Nanobody edits against a Rieske domain-containing protein

The target was a Rieske domain-containing protein from Burkholderiales: MLPTASSPDTALLAAGAVRDLPPGGRKLVFTPGGQSILLLNVEGEFYALENSCPHAGASMAGGNCDAHVLSCPAHGLKFDIRSGRCTASPQMTIPLYEVLVRQGLLWLKPPDNCC

The starting nanobody, numbered sequentially along its chain, was: QVQLVESGGGMVQPGGSLRLSCAASGFTFSNYPMSWVRRAPGKGPEWVSVIANYYGITSYADSVEGRFTISRDNAKNTLYLQMNSLKPEDTALYYCARANLRRDLSYDYWGQGTQVTVSS

The two are predicted to dock like this:
């Protein structure tokens, strides 16, 4: 049996201390494979998304976030951070990572497309 | 088969130091977050410390922060716990635990434990 959970990009990724990401804060985390992930704390709830706008690949890290709507800073496309969908074109999506809070740390689970 | 074998426990006076080791086999050690958990007499399990699978990120229970240091050597498939300034309340059976890579980070494998006794 081949271990599928042993791949670096399929394993849980510690994303730092909860106290280092207060409400309204954001930070970048990198997978071992080099993928940038944007972490947001919106009113005490944590969200994580691939830090690449699906339109042209721009970083989302500088975008305005109004409630749960994150704007791409390059072209102003708006994405709902709870679903990853662009509001104007819902078929355009950003992959999401599930965020687990455990033992004082934030942990990211990559999107699971198997099964 | 996944195996976790703890060692390095013993008796020590208050203020003393011990270094625990956990030898891991049967899985790709470097892909898993690893934890130390302890069980004092008559008590349930108490999480002590965790070390992430990547970047050396660690966290500690408040009761041990500043006194204990978790580390890992992925080349030797070994987890460590350096325990300094030991107190009687640190007396417990110490377990090495592997975090589940699925959603909940529960522990799916445990070692047999190594006894640490701190008494004057």
């Amino acid at each position: 049996m081949l271990p599928t959970a042993s791949s670096p990009d399929t394993a849980l990724l510690a994303a730092g201390a909860v106290r280092d990401l207060p409400p309204g804060g954001r930070k970048l985390v990198f997978t071992p494979g080099g993928q940038s992930i944007l972490l947001l704390n919106v009113e005490g709830e944590f969200y994580a998304l691939e830090n690449s706008c699906p339109h042209a690949g721009a970083s989302m890290a500088g975008g305005n976030c109004d409630a749960h709507v994150l704007s791409c800073p390059a072209h102003g496309l708006k994405f709902d951070i709870r679903s990853g969908r662009c509001t104007a074109s819902p078929q355009m999506t950003i992959p999401l990572y599930e965020v687990l809070v455990r033992q004082g740390l934030l942990w990211l689970k990559p999107p699971d497309n198997c099964c | 088969q996944v195996q976790l074998v703890e060692s390095g426990g013993g008796m020590v006076q208050p203020g003393g130091s011990l270094r625990l080791s956990c030898a891991a086999s049967g899985f790709t050690f470097s892909n898993y977050p690893m934890s130390w958990v302890r069980r004092a007499p008559g008590k349930g399990p108490e999480w002590v410390s965790v070390i992430a699978n990547y970047y050396g990120i660690t966290s500690y229970a408040d009761s041990v922060e500043g006194r204990f240091t978790i580390s890992r050597d992925n080349a030797k498939n070994t987890l460590y716990l350096q325990m300094n300034s030991l107190k009687p309340e640190d007396t417990a059976l110490y377990y090495c635990a592997r975090a589940n890579l699925r959603r909940d980070l529960s522990y799916d494998y445990w070692g047999q434990g190594t006894q640490v006794t701190v008494s004057s």

All structures and binding outcomes here were predicted from modeled complexes rather than measured.

For the binder edits P33->Y + R102->Y, the predicted outcome was a large loss of affinity against the starting baseline. P33 in CDR1 had rested on target W107, while binder R102 in CDR3 had only grazed target L12. The variant could not be placed reliably on the target. Tyrosine may have been too bulky beside the tryptophan, but the two edits were not tested apart. Neither was kept.

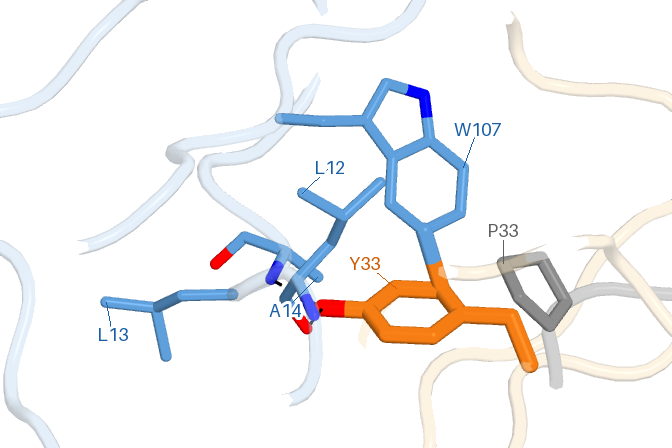
P33->Y near target L12, L13, A14 and W107, with the old side chain gray, the new one orange and target residues blue. Throughout, dashed lines are the polar contacts of just the one model drawn; the discussion ignores those that don't recur across predictions.

Once L101->I + R102->V was in CDR3, predicted affinity was higher. Binder L101 had only brushed target A11 and L12, whereas I101 packed against A11 and formed a backbone-to-backbone hydrogen bond with L12. V102 lightly touched target A5. Beta-branched residues favor an extended backbone, which may have encouraged the new bond. Although binder V50 left target W107 and Y55 lost its bond to target T31, this variant became the baseline.

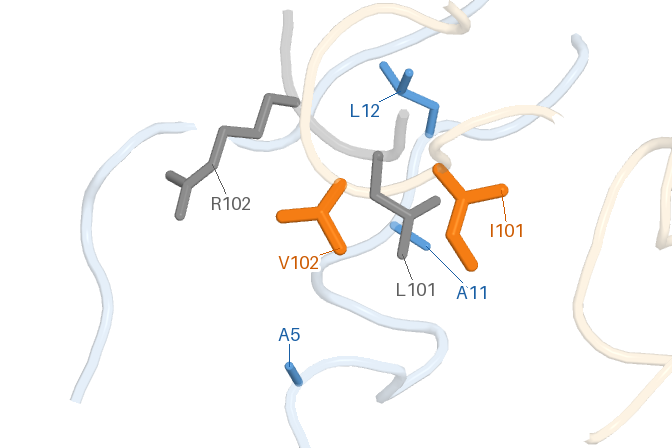
L101->I + R102->V with target A5, A11 and L12.

Predicted binding with N100->D in CDR3 held about level. The residue lost its faint contact with target L12, and the binder shifted. Binder S35 and W47 gained hydrogen bonds to target Q103, while I101 gave up its contacts with target A11 and L12, and D104 its bond to target R102. Gains and losses perhaps canceled, and the baseline stayed.

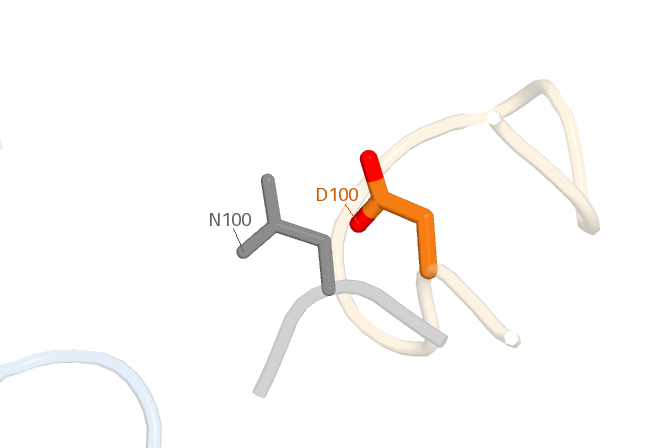
N100->D, with no target residue near enough to draw.

When Y55->N + R103->T + D108->E was introduced, the computed verdict for binding was improvement. In CDR2, Y55 had hydrogen-bonded to the backbone of target F30, and N55 bonded to that of target A14 instead. Neither T103 nor E108 in CDR3 made a lasting contact. The binder moved, setting Y32 against target S7 and T10 and P33 against target D9, while I101 lost its backbone bond with target L12. The new CDR1 packing may have helped, though no single edit could be credited. All three were carried forward.

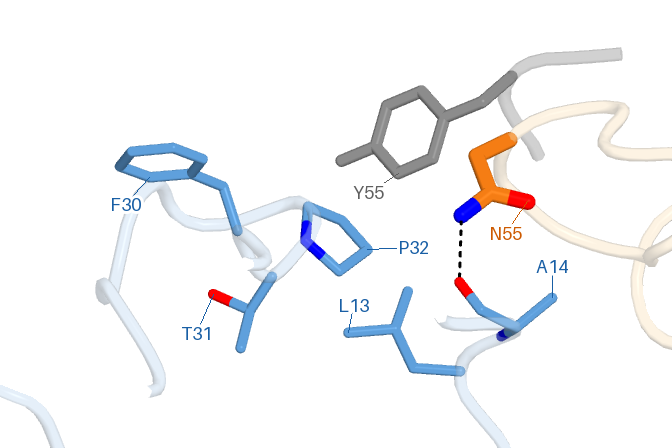
Y55->N with target L13, A14, F30, T31 and P32.

When the binder took on N53->Q in CDR2, the result was an improvement in predicted binding. N53 had only skimmed target D9, T10, L12 and W107, whereas Q53 hydrogen-bonded to the backbone of D9 and L12. Glutamine carries the same amide one methylene farther out, which probably supplied the missing reach. The edit joined the baseline.

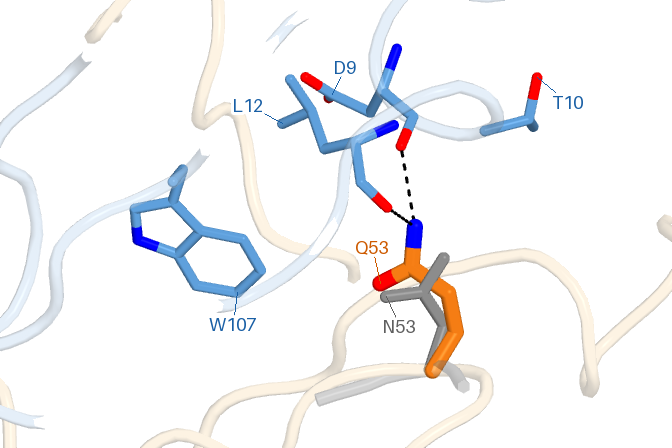
N53->Q with target D9, T10, L12 and W107.

For Q53->D + I101->P + V102->R, the predicted outcome was a large loss of affinity. In the baseline, I101 lay against target L12, R102, Q103 and W107, V102 lay against target P8, D9, L12 and L100, and both backbones hydrogen-bonded to target D9. No dependable complex emerged, and the variant was dropped. Any of the edits could have contributed: aspartate lacks glutamine's reach and donor group, proline has no backbone NH, and arginine brings bulk and charge to a largely nonpolar patch.

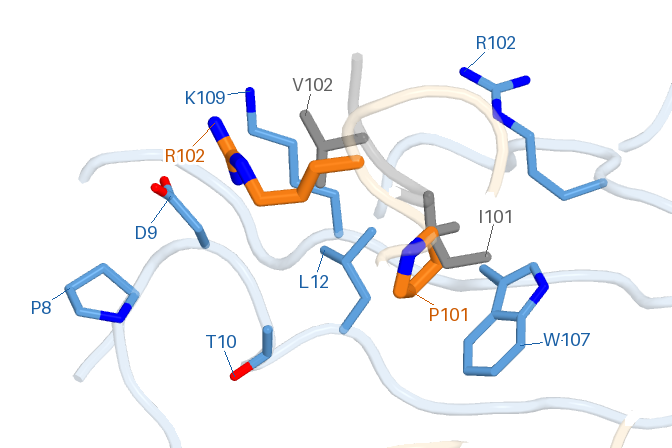
I101->P + V102->R with target P8, D9, L12, R102 and W107.

Once V50->F + S59->V was in CDR2, expected affinity was far lower. V50 had fitted against target Q103, L105 and W107, and S59 had hydrogen-bonded to the backbone of target Q103 while touching target G104 and L105. The variant had no convincing placement and was set aside. Phenylalanine may have overfilled the space, and valine lacked the hydroxyl for that bond.

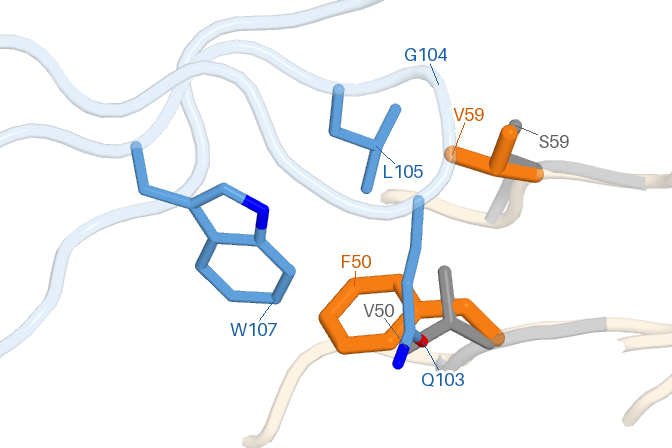
V50->F + S59->V laid onto the baseline pose, with target Q103, G104, L105 and W107.

Predicted binding with N55->D worsened sharply. The hydrogen bond to the backbone of target A14 disappeared, leaving D55 in marginal contact with target L13 and A14, and binder I101 came off target Q103. Since the two side chains are almost the same size, chemistry was the likely cause: asparagine can donate a hydrogen bond to a backbone carbonyl, and charged aspartate cannot. N55 stayed.

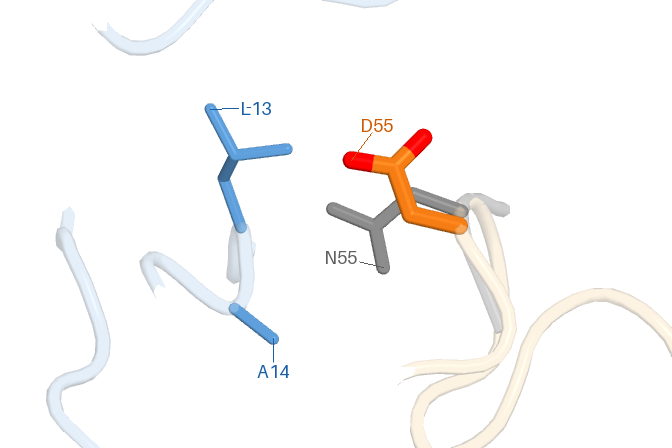
N55->D with target L13 and A14.

When I101->D was introduced, the computed verdict for binding was severe impairment, and the edit was rejected. Isoleucine had nestled among target L12, R102, Q103 and W107, and with aspartate no trustworthy pose was found. Burying a carboxylate beside leucine and tryptophan probably cost more than the nearby target arginine could repay. This single edit showed that the side chain mattered at a position whose hydrogen bonds came from the backbone.

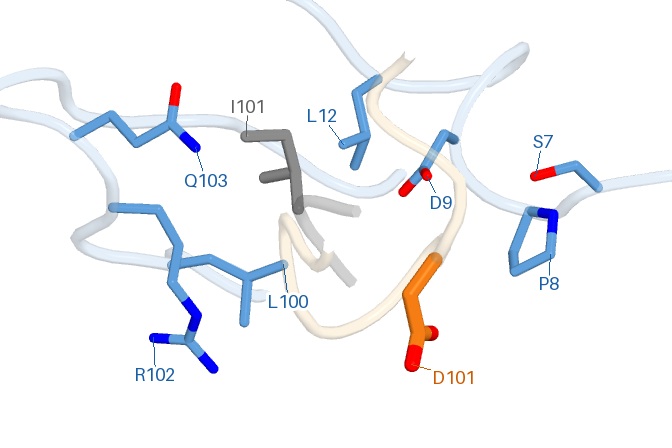
I101->D laid onto the baseline pose, with target D9, L12, L100, R102 and Q103.

When the binder took on N100->G, the result was a large loss of predicted binding. N100 had hardly touched target D9, yet with glycine the binder shifted. Binder L105 settled on target L12, R102 and W107, while N31 and Y32 lost their packing in the region of target S7 and T10. Because aspartate had been tolerated here in an earlier baseline, glycine's flexibility may have altered the shape of CDR3. N100 was retained.

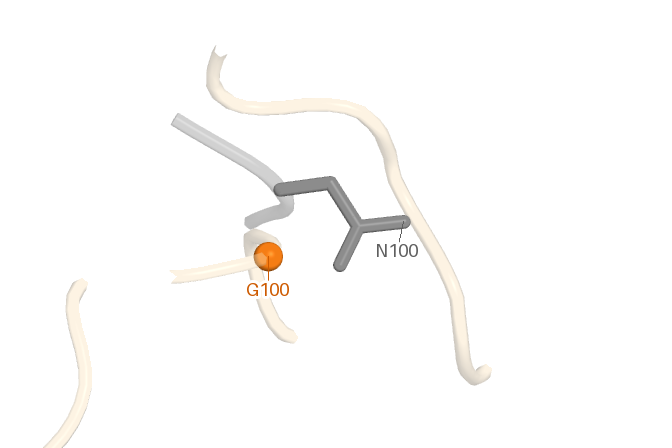
N100->G with the baseline binder laid onto the new pose and no target residue near enough to draw.

For Y32->H + N100->Q, the predicted outcome was essentially no change in affinity. H32 kept the packing on target S7 and T10 but not tyrosine's hydrogen bond to target S6, and Q100 grazed target D9 as asparagine had. Binder R98 gained bonds to the backbone of target T4 and A5, and Y109 met target P3. A smaller ring seemed adequate in this setting, but the baseline was unchanged.

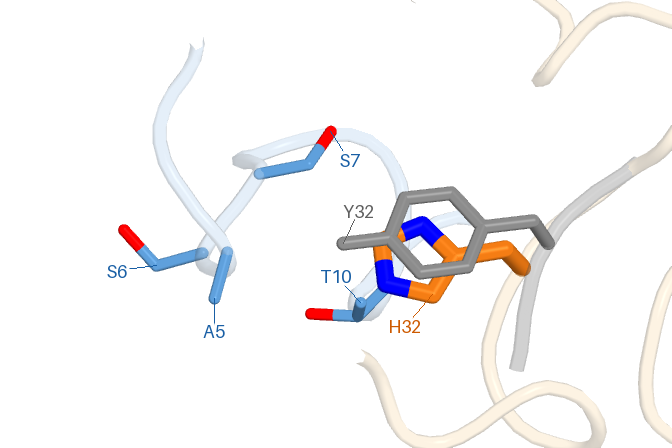
Y32->H with target A5, S6, S7 and T10.

Once Y32->Q + S59->G was in the sequence, predicted affinity was lower. Q32 scarcely reached target S7 and T10, and G59 lost the hydrogen bond to target Q103. Binder S35 and I101 also let go of Q103, and V50 of target L105. Removing a flat ring and a hydroxyl plausibly loosened two separate patches, in unknown proportion. Neither edit was kept.

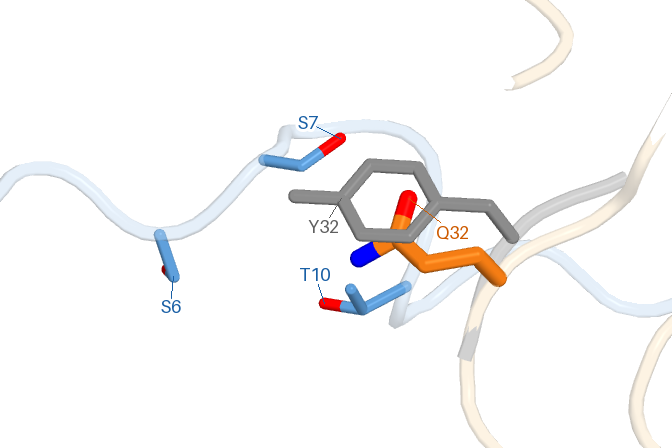
Y32->Q with target S6, S7 and T10.

Predicted binding with N55->F + A99->L + T103->R worsened. F55 lost the bond to target A14 and only brushed target F30, T31 and P32, while L99 and R103 in CDR3 made faint contacts. The binder moved, regaining the backbone bond between I101 and target L12 but losing CDR1 packing on target S7 and T10. Restoring an aromatic at 55 and arginine at 103 may have favored something like the earlier pose. The baseline stood.

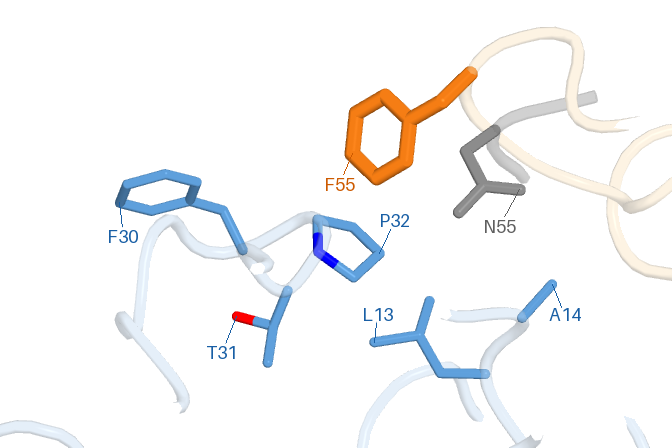
N55->F with target L13, A14, F30, T31 and P32.

When Y32->T + I101->Y was introduced, the computed verdict for binding was severe impairment. The variant found no reliable orientation and was discarded. Threonine probably could not cover target S7 and T10 as the ring had, and tyrosine may have been too large for isoleucine's place beside target L12 and W107. Either edit could have been responsible.

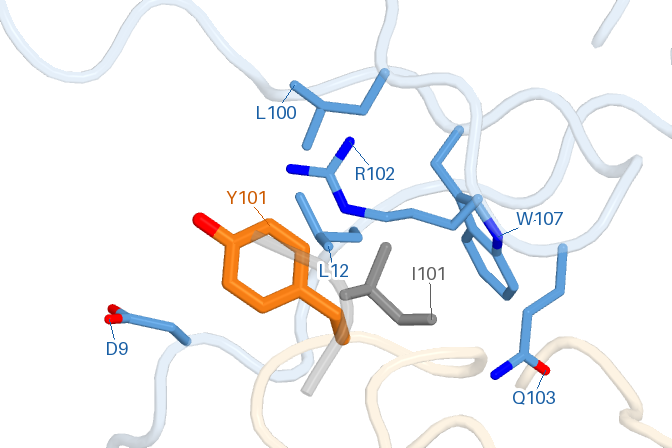
I101->Y with target D9, L12, L100, R102, Q103 and W107.

When the binder took on A99->F in CDR3, the result was a loss of predicted binding. A99 had lightly touched target D9 and Q103. F99 packed on Q103, but binder I101 lost its own contact there and leaned on target D9. The ring apparently displaced a more useful neighbor, a reminder that a new contact need not be a net gain. Alanine stayed.

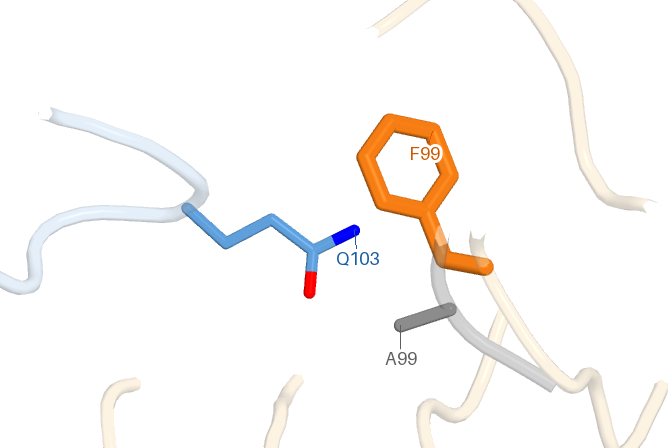
A99->F with target Q103.

For Y54->E + S59->F + I101->T, the predicted outcome was a large loss of affinity. Y54 in CDR2 had packed on target T10 and hydrogen-bonded to its backbone. With no credible complex, the cause remained uncertain: glutamate put a negative charge near target D9, phenylalanine replaced the small serine bonded to target Q103, and threonine offered target L12 and W107 less nonpolar surface. None was adopted.

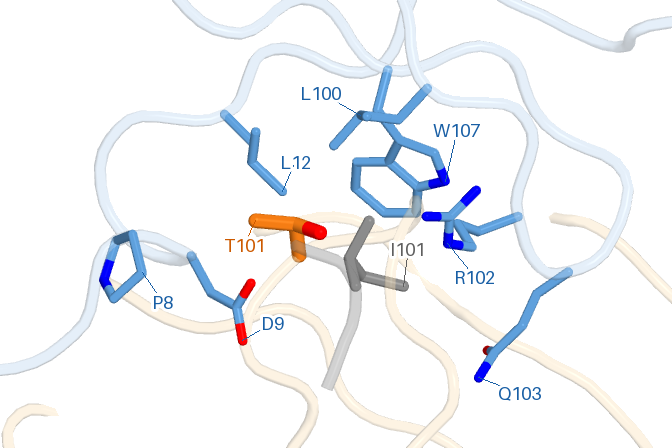
I101->T laid onto the baseline pose, with target D9, L12, R102, Q103 and W107.

Once A52->P was in CDR2, expected affinity was far lower. Alanine's methyl group had sat against target W107, and the variant could not be positioned with confidence. Proline may have crowded the tryptophan or bent the loop that presented binder Q53, Y54 and N55 to the target backbone. A52 was retained.

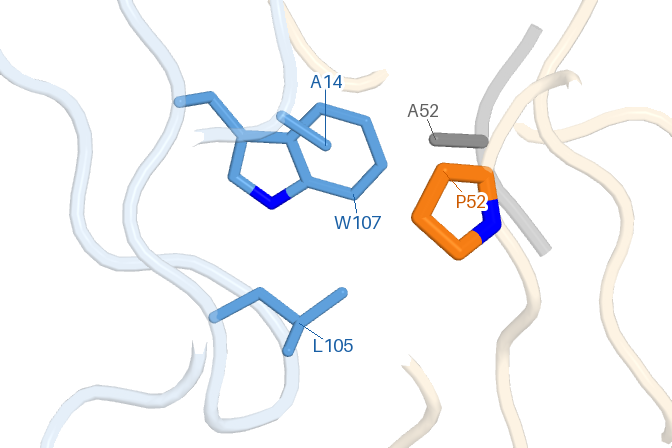
A52->P with target A14, L105 and W107.

The best design carried N53->Q + Y55->N + L101->I + R102->V + R103->T + D108->E. It had a confidently modeled interface and was predicted to bind far better than the start. Its sequence was: QVQLVESGGGMVQPGGSLRLSCAASGFTFSNYPMSWVRRAPGKGPEWVSVIAQYNGITSYADSVEGRFTISRDNAKNTLYLQMNSLKPEDTALYYCARANIVTDLSYEYWGQGTQVTVSS

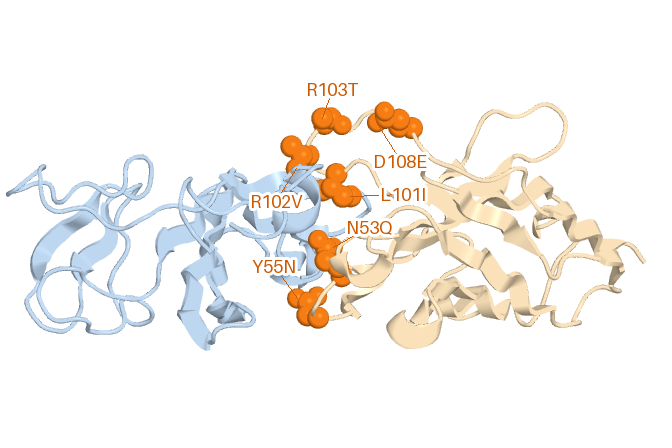
The final complex, with the target pale blue, the binder pale orange and side chains that differ from the start as orange spheres.

The predictions favored a compact nonpolar center, with binder P33, V50, A52 and I101 around target W107, and I101 and V102 on target L12. Around it they favored neutral polar side chains able to reach the target backbone: glutamine at 53, asparagine at 55 and, on evidence from combined edits only, serine at 59. A ring at binder position 32 appeared to suit target S7 and T10. In the final model, binder S35, W47 and Y107 also hydrogen-bonded to target Q103, D62 and E65 formed salt bridges with target R19, and D104 formed one with target R102, though none of these positions was varied.

The predictions most clearly disfavored aspartate at binder position 55 or 101, proline at 52, glycine at 100 and, less strongly, phenylalanine at 99. Combined edits also cast doubt on bulky replacements at 33, 50, 59 and 101. Overall, they favored close fit and well-placed hydrogen-bond donors over added bulk or buried charge.